Biochemist: The target is a uracil-DNA glycosylase superfamily protein from Deinococcus: MLQDLVAEGVQVLFVGFNPSPRSVQQGHHYAGRGNQFWRLLAASGLTPRLLRPEEDHLLPRWNLGSTNLVARPTVSAAELSRSELRAGVPHLRRLVARYQVPLVAYTGKGVYLAATGKQQAHWGAQEDSLIGGVTDFVLPSPSGLARLPFAEKLGYYRALAELAQQPG

The starting design is a 79-residue minibinder: MIYLITYDGEPLVEAKDKKTIEAYKKVYEKPLDESLINIIEIYPEGKLIFEDENGKVLEVPLSEIFSKEEIKELKEELR

The two are predicted to dock like this:
Amino acid sequence: MLQDLVAEGVQVLFVGFNPSPRSVQQGHHYAGRGNQFWRLLAASGLTPRLLRPEEDHLLPRWNLGSTNLVARPTVSAAELSRSELRAGVPHLRRLVARYQVPLVAYTGKGVYLAATGKQQAHWGAQEDSLIGGVTDFVLPSPSGLARLPFAEKLGYYRALAELAQQPG
Amino acid sequence: MIYLITYDGEPLVEAKDKKTIEAYKKVYEKPLDESLINIIEIYPEGKLIFEDENGKVLEVPLSEIFSKEEIKELKEELR
């Protein structure tokens, strides 16, 4: 139901677990209640202003894209198995290859761990790559219900913005 | 008020009493990465209480996370 937001020129592809039910109902990325994604993009400078979820189609204008490991919505994260999450990696590889995406930003440590099968990771840019030639960047979850305050999340979104501006 | 368990910020389960939510936590912490599990106390009067990743107890106004419209919705759902 929720369409991936990817176009030629995308520099940063954001990858989440799956869409919230509200995001699917509205047809827009990161539309869930209490989600700080759009505020974090604006405050970090990744977008030049605060976008509302219904403006998500504008992301490619700033060389940003958005996808999820799993396309179906769930009410509870417990409904997603490790194997279902891992099964989303081939799609991610196809998107990255098709659009020549240089940087994948996982919108949560849990997303990154599920995609890679790793047991641990640090925040920020990773030393290795899931997809050869592509930088992996681990962001704190944009959910306001995650364990980090907004200001700490913002530090990592700003680091992503700086990395995305570097010639590659 | 309500207790909510999240995983990496995503809702898992809610309960109105502490004993029930702690029983749920024991169930979920085995198959999931425990460091990403959070128990959040939600008070419709205007705050959230939870532990950050260092174990520090934080008290956060609802308005820091939710819009005015979302707070209105939460108050109706929890009444």

Where do they meet?

Structural biologist: Mostly along target loops. The binder's Asp8 hydrogen-bonds to the backbone of target Lys109 and Gly110, its strands lie against Ala77 and Leu145 to Arg147, and its second helix offers glutamates to Arg22 and Arg33. Every structure and binding effect here is computed, not measured. The baseline is the best design so far.

Biochemist: What does I65N do?

Structural biologist: Predicted affinity is lower. In a binder loop, Ile65 rests against target Gly34 and Gly144. Asparagine leaves Gly34 and hydrogen-bonds to target Gln36 and the Gly144 backbone. Those bonds may not repay the cost of taking an amide out of water.

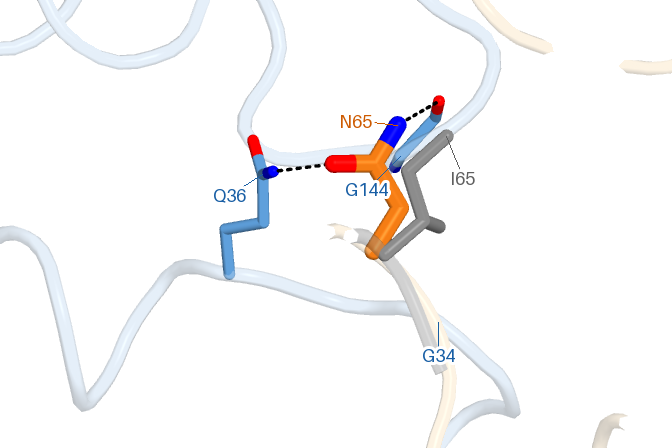
I65N near target Gly34, Gln36 and Gly144, with the old side chain gray, the new one orange and target residues blue. Only one of the repeated predictions is pictured each time, with dashes for its possible hydrogen bonds; the text counts only contacts that most of the models share.

Biochemist: And E51G, in the fourth strand?

Structural biologist: It raises predicted affinity and becomes the baseline. Glycine keeps the backbone hydrogen bond to target Arg147, while binder Phe50 gains contact with target Leu145 and Ala146. Other backbone bonds disappear, but a more flexible strand may seat that ring better.

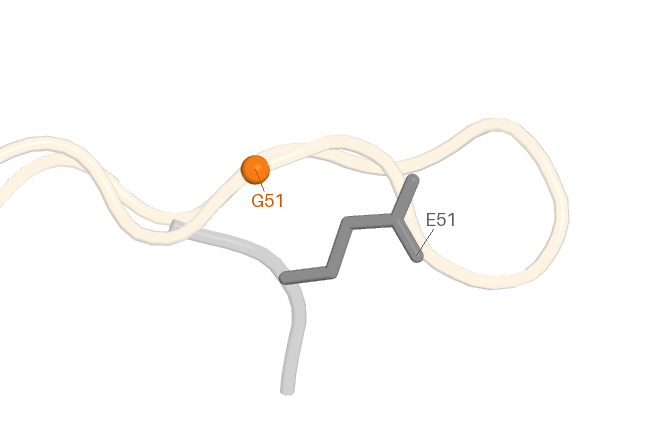
E51G, with the old binder laid onto the new pose and no target residue close enough to draw.

Biochemist: What about its neighbor, with F50M?

Structural biologist: That variant has lower predicted affinity. Phenylalanine spans target Leu145, Ala146 and Arg147, whereas methionine reaches only Leu145. A broad, rigid ring probably covers this loop better than a slender chain.

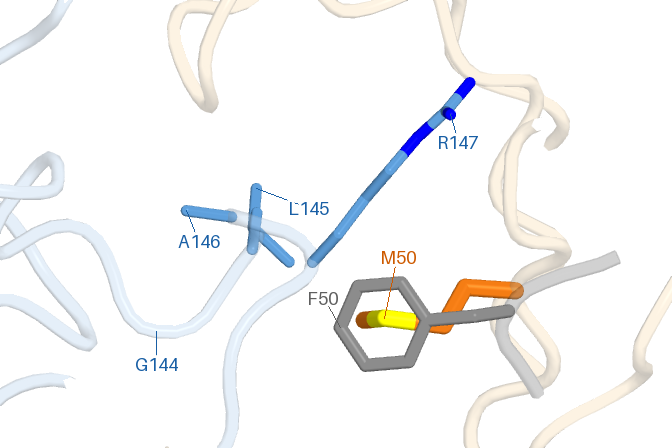
F50M beside target Gly144, Leu145, Ala146 and Arg147.

Biochemist: How do D8I, I40M and E70D fare together?

Structural biologist: Predicted affinity is far lower, with no reliable placement of the binder. In the baseline, Ile40 touches target Leu145 and Glu70 meets Arg33 and Gly34. Isoleucine cannot reproduce Asp8's side-chain hydrogen bonds, a plausible cause, though these changes aren't separated.

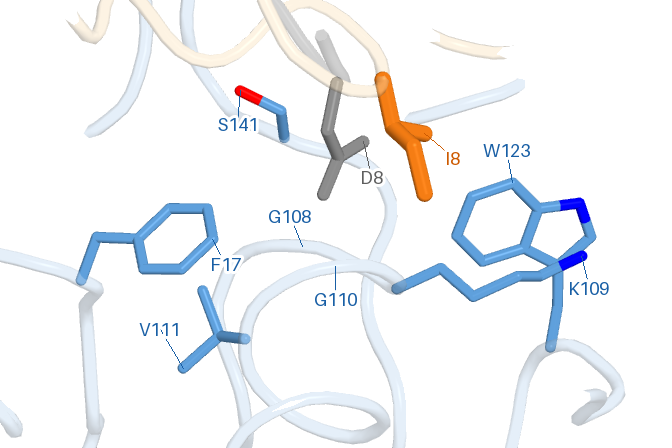
D8I among target residues including Gly108, Lys109, Gly110 and Ser141.

Biochemist: What happens with F66D?

Structural biologist: Predicted affinity falls. The binder's loop residue Phe66 lies against target Arg33 and Gly34; aspartate holds no lasting contact, and the binder shifts. Despite the nearby positive charge, this spot seems to favor a nonpolar surface.

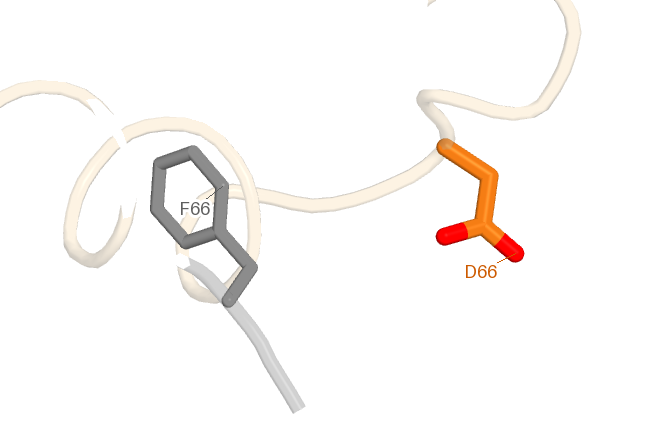
F66D, with the old binder laid onto the new pose and no target residue close enough to draw.

Biochemist: And F50G?

Structural biologist: Lower predicted affinity. Glycine gives up the ring's coverage of target Leu145 to Arg147, and binder Glu53 loses its salt bridge to Arg147. As with methionine, the missing aromatic surface is the likely reason.

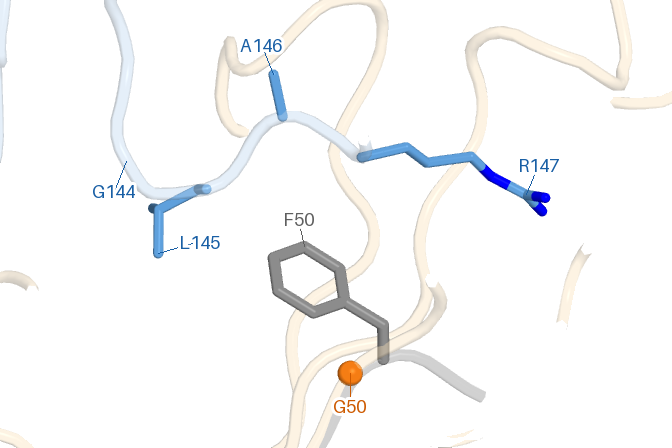
F50G beside target Gly144, Leu145, Ala146 and Arg147.

Biochemist: What of I65A, E70D and E73S combined?

Structural biologist: The combination lowers predicted affinity. Ala65 keeps target Gly144 but loses Gly34. In the binder's second helix, Asp70 retains glutamate's contacts and adds a salt bridge to target Arg22, while Ser73 trades bridges with Arg22 and Arg33 for a hydrogen bond to Arg33. Reduced packing and weaker charge pairing could both contribute.

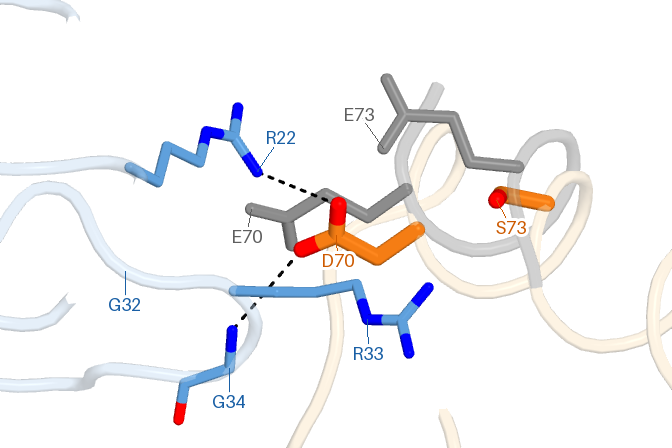
E70D and E73S near target Arg22, Gly32, Arg33 and Gly34.

Biochemist: How about L36Y, N38L and E73R?

Structural biologist: Predicted affinity is much lower, and the binder's position becomes uncertain. Before, Leu36 leans on target Lys109 and Asn38 grazes Arg147. Arg73 would put positive charge where glutamate pairs with target arginines, so repulsion is possible, but no single change can be blamed.

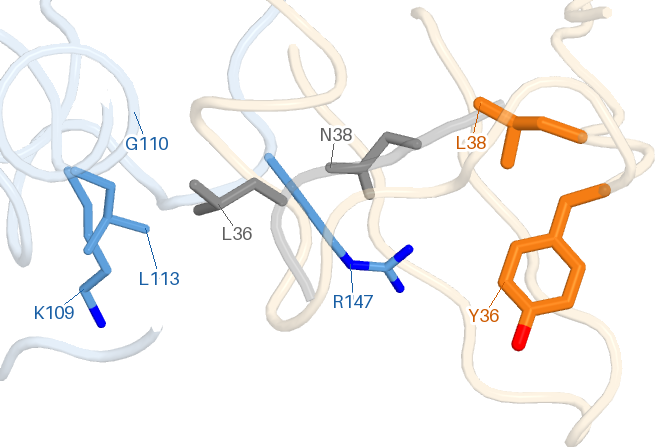
L36Y and N38L, with the variant laid onto the earlier pose, near target Lys109, Gly110, Leu113 and Arg147.

Biochemist: And L12P, L58W and E73Y?

Structural biologist: Far lower predicted affinity, without a dependable pose. The binder's Leu12 contacts target Ser76 to Ala78, and Leu58 contacts Arg147. Proline may distort the second strand, tryptophan adds bulk to the fifth, and tyrosine cannot replace Glu73's salt bridges. Any of these might matter.

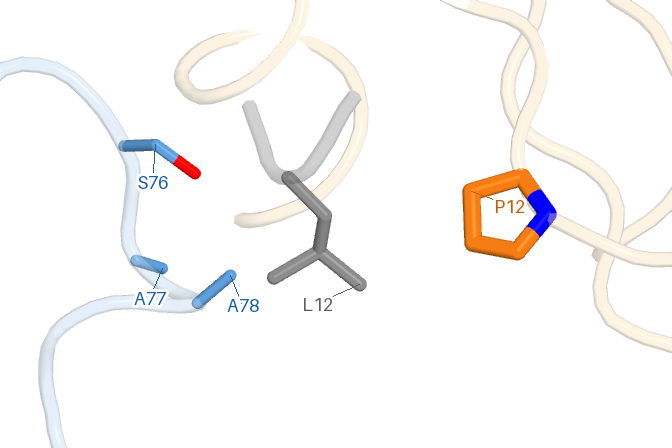
L12P, with the variant laid onto the earlier pose, near target Ser76, Ala77 and Ala78.

Biochemist: What do Y28F, N38E and L58I give?

Structural biologist: Higher predicted affinity, and this variant becomes the baseline. In the first helix, the ring at 28 leaves target Ala78 and brushes Thr74. Position 38 goes from grazing target Arg147 to grazing Leu145, and 58 loosens against Arg147.

The binder also shifts: its Tyr7 hydrogen-bonds to the target's Gly110 backbone and its Leu12 meets Phe17, while backbone bonds to Ser76 and Ala77 vanish. That reseating may explain the gain, but no one change can take credit.

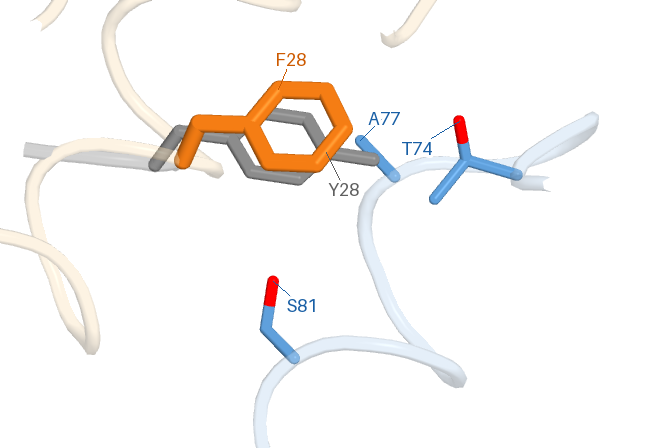
Y28F, with the old binder laid onto the new pose, near target Thr74, Ala77 and Ser81.

Biochemist: What does L36I do alone?

Structural biologist: Predicted affinity drops sharply, and no trustworthy pose emerges. The binder's Leu36 only skims target Gly110 and Leu113, so its contacts don't explain this. Branching nearer the backbone might disturb its loop.

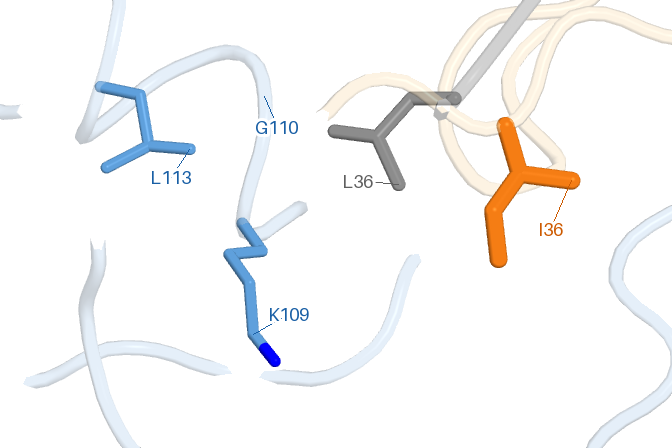
L36I near target Lys109, Gly110 and Leu113.

Biochemist: And D8Y?

Structural biologist: Predicted affinity is far lower, with the binding mode unresolved. The binder's Asp8 bonds to the backbone of target Lys109 and Gly110, at the start of a helix, and to Ser141. Helix starts expose amide groups that suit a compact carboxylate, which neither tyrosine nor the earlier isoleucine supplies.

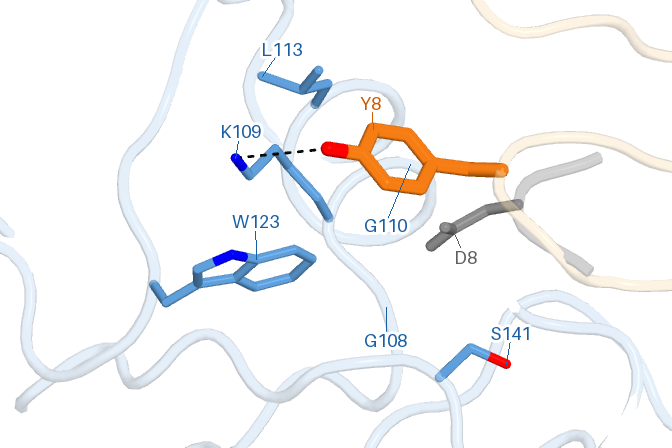
D8Y among target residues including Lys109, Gly110, Leu113 and Ser141.

Biochemist: What about T6S, in the first strand?

Structural biologist: Predicted affinity is essentially unchanged, so the baseline stays. Serine loses threonine's faint touch on target Leu145, while binder Glu38 gains a salt bridge to Arg147. The methyl group appears to contribute little.

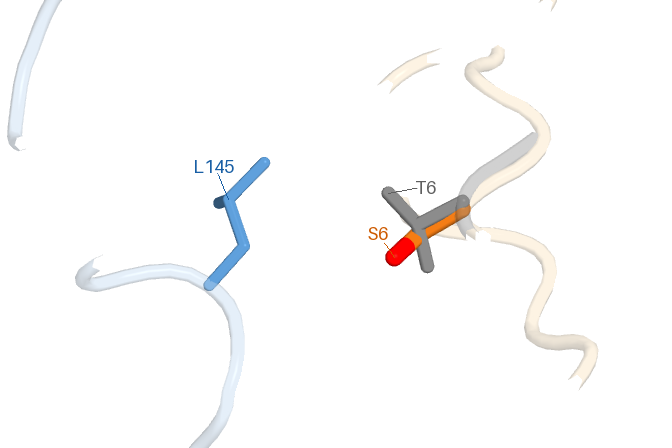
T6S beside target Leu145.

Biochemist: How does L32W fare?

Structural biologist: It lowers predicted affinity. The binder's loop residue Leu32 nestles against target Phe17 and Leu85. Tryptophan meets Arg82 instead, and the binder moves, losing Tyr7's bond to target Gly110. The indole is probably too large for that hydrophobic spot.

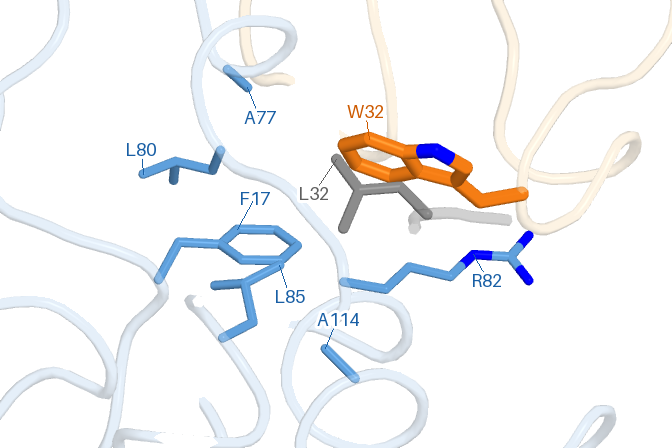
L32W among target residues including Phe17, Arg82 and Leu85.

Biochemist: And P31L, next door?

Structural biologist: Predicted affinity rises, making this the baseline. In the binder's first helix, proline touches target Ser81, whereas leucine reaches Leu80 and Arg82. The longer nonpolar side chain likely buries more surface, and may suit the helix better.

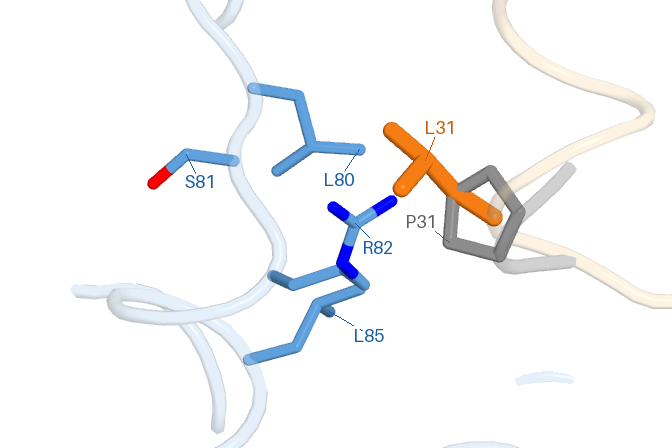
P31L near target Leu80, Ser81, Arg82 and Leu85.

Biochemist: What comes of E10S, E70D and E73R?

Structural biologist: Much lower predicted affinity. Ser10 brushes target Phe17 and Asn18, where glutamate had no steady partner. Positions 70 and 73 lose their hold on target Arg22, Arg33 and Gly34, and binder Phe66 lets go too. Since Asp70 kept its contacts in an earlier variant, charge reversal at 73 is the stronger suspect, though it isn't isolated.

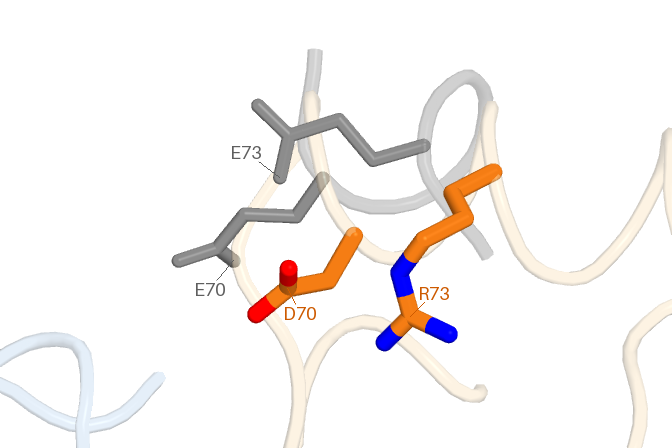
E70D and E73R, with the old binder laid onto the new pose and no target residue close enough to draw.

Biochemist: And L4V?

Structural biologist: Predicted affinity falls a long way. Valine sits more firmly against target Leu145 than leucine does, but the binder shifts and its Tyr7 leaves target Phe17 and Gly110. Perhaps Leu4 supports the first strand's position; its own target contact doesn't explain the loss.

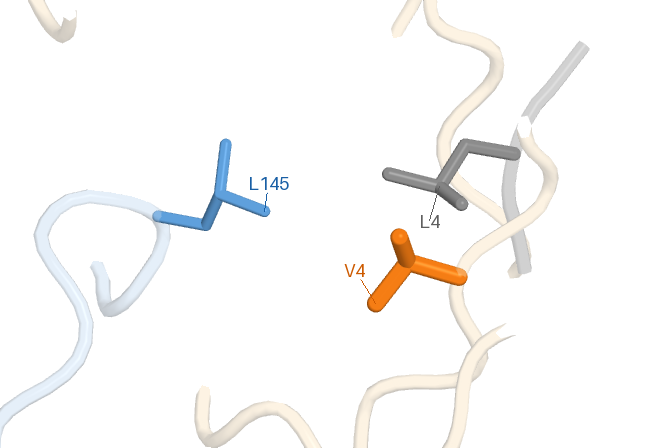
L4V beside target Leu145.

Biochemist: What about L12V, L36F and E38D?

Structural biologist: Predicted affinity is far lower. Val12 still meets target Phe17, Phe36 presses more closely on Lys109, Gly110 and Leu113, and position 38 stays without a steady partner. Binder Val13 loses target Ser76, but these contacts hardly account for so large a drop.

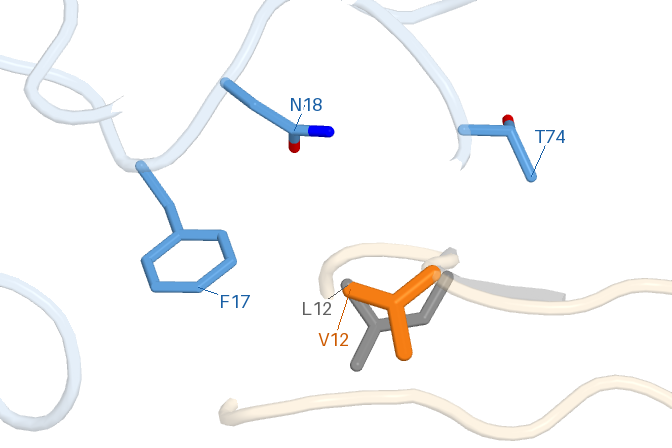
L12V near target Phe17, Asn18 and Thr74.

Biochemist: Which design is best overall?

Structural biologist: The one carrying Y28F, P31L, N38E, E51G and L58I. Its interface is confidently modelled, and its predicted affinity is far higher than at the start: MIYLITYDGEPLVEAKDKKTIEAYKKVFEKLLDESLIEIIEIYPEGKLIFGDENGKVIEVPLSEIFSKEEIKELKEELR

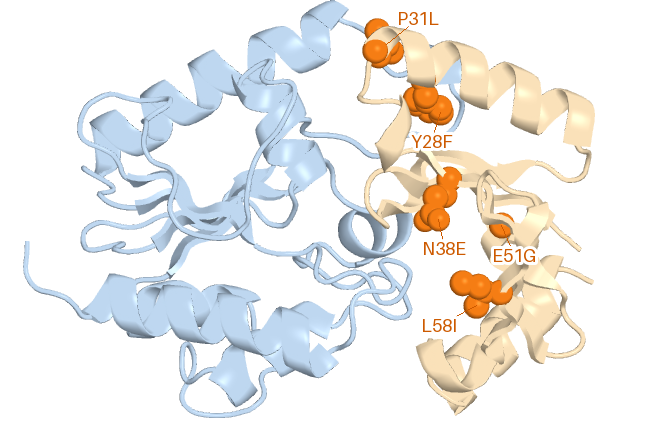
The final complex, with the target pale blue, the binder pale orange and side chains differing from the start as orange spheres.

Biochemist: So what does this target want from a binder?

Structural biologist: The predictions favor a compact carboxylate at binder position 8, facing the backbone of target Lys109 and Gly110, with Tyr7 alongside. They favor nonpolar coverage nearby: leucines at 12 and 32 against target Phe17, and Phe28 and Leu31 against Leu80. Target Leu145 and Arg147 suit an aromatic ring at 50, apparently helped by Gly51, while Ile65 covers Gly144 and Phe66 covers Arg33 and Gly34. Glutamates at 70, 73 and 77 complement the target's Arg22 and Arg33 patch, though none is changed alone.

The predictions disfavor tyrosine at 8, smaller side chains at 50, tryptophan at 32, polar replacements at 65 or 66, and probably positive charge at 73. They also favor keeping Leu4 and Leu36, where even conservative changes are costly despite slight contact with the target.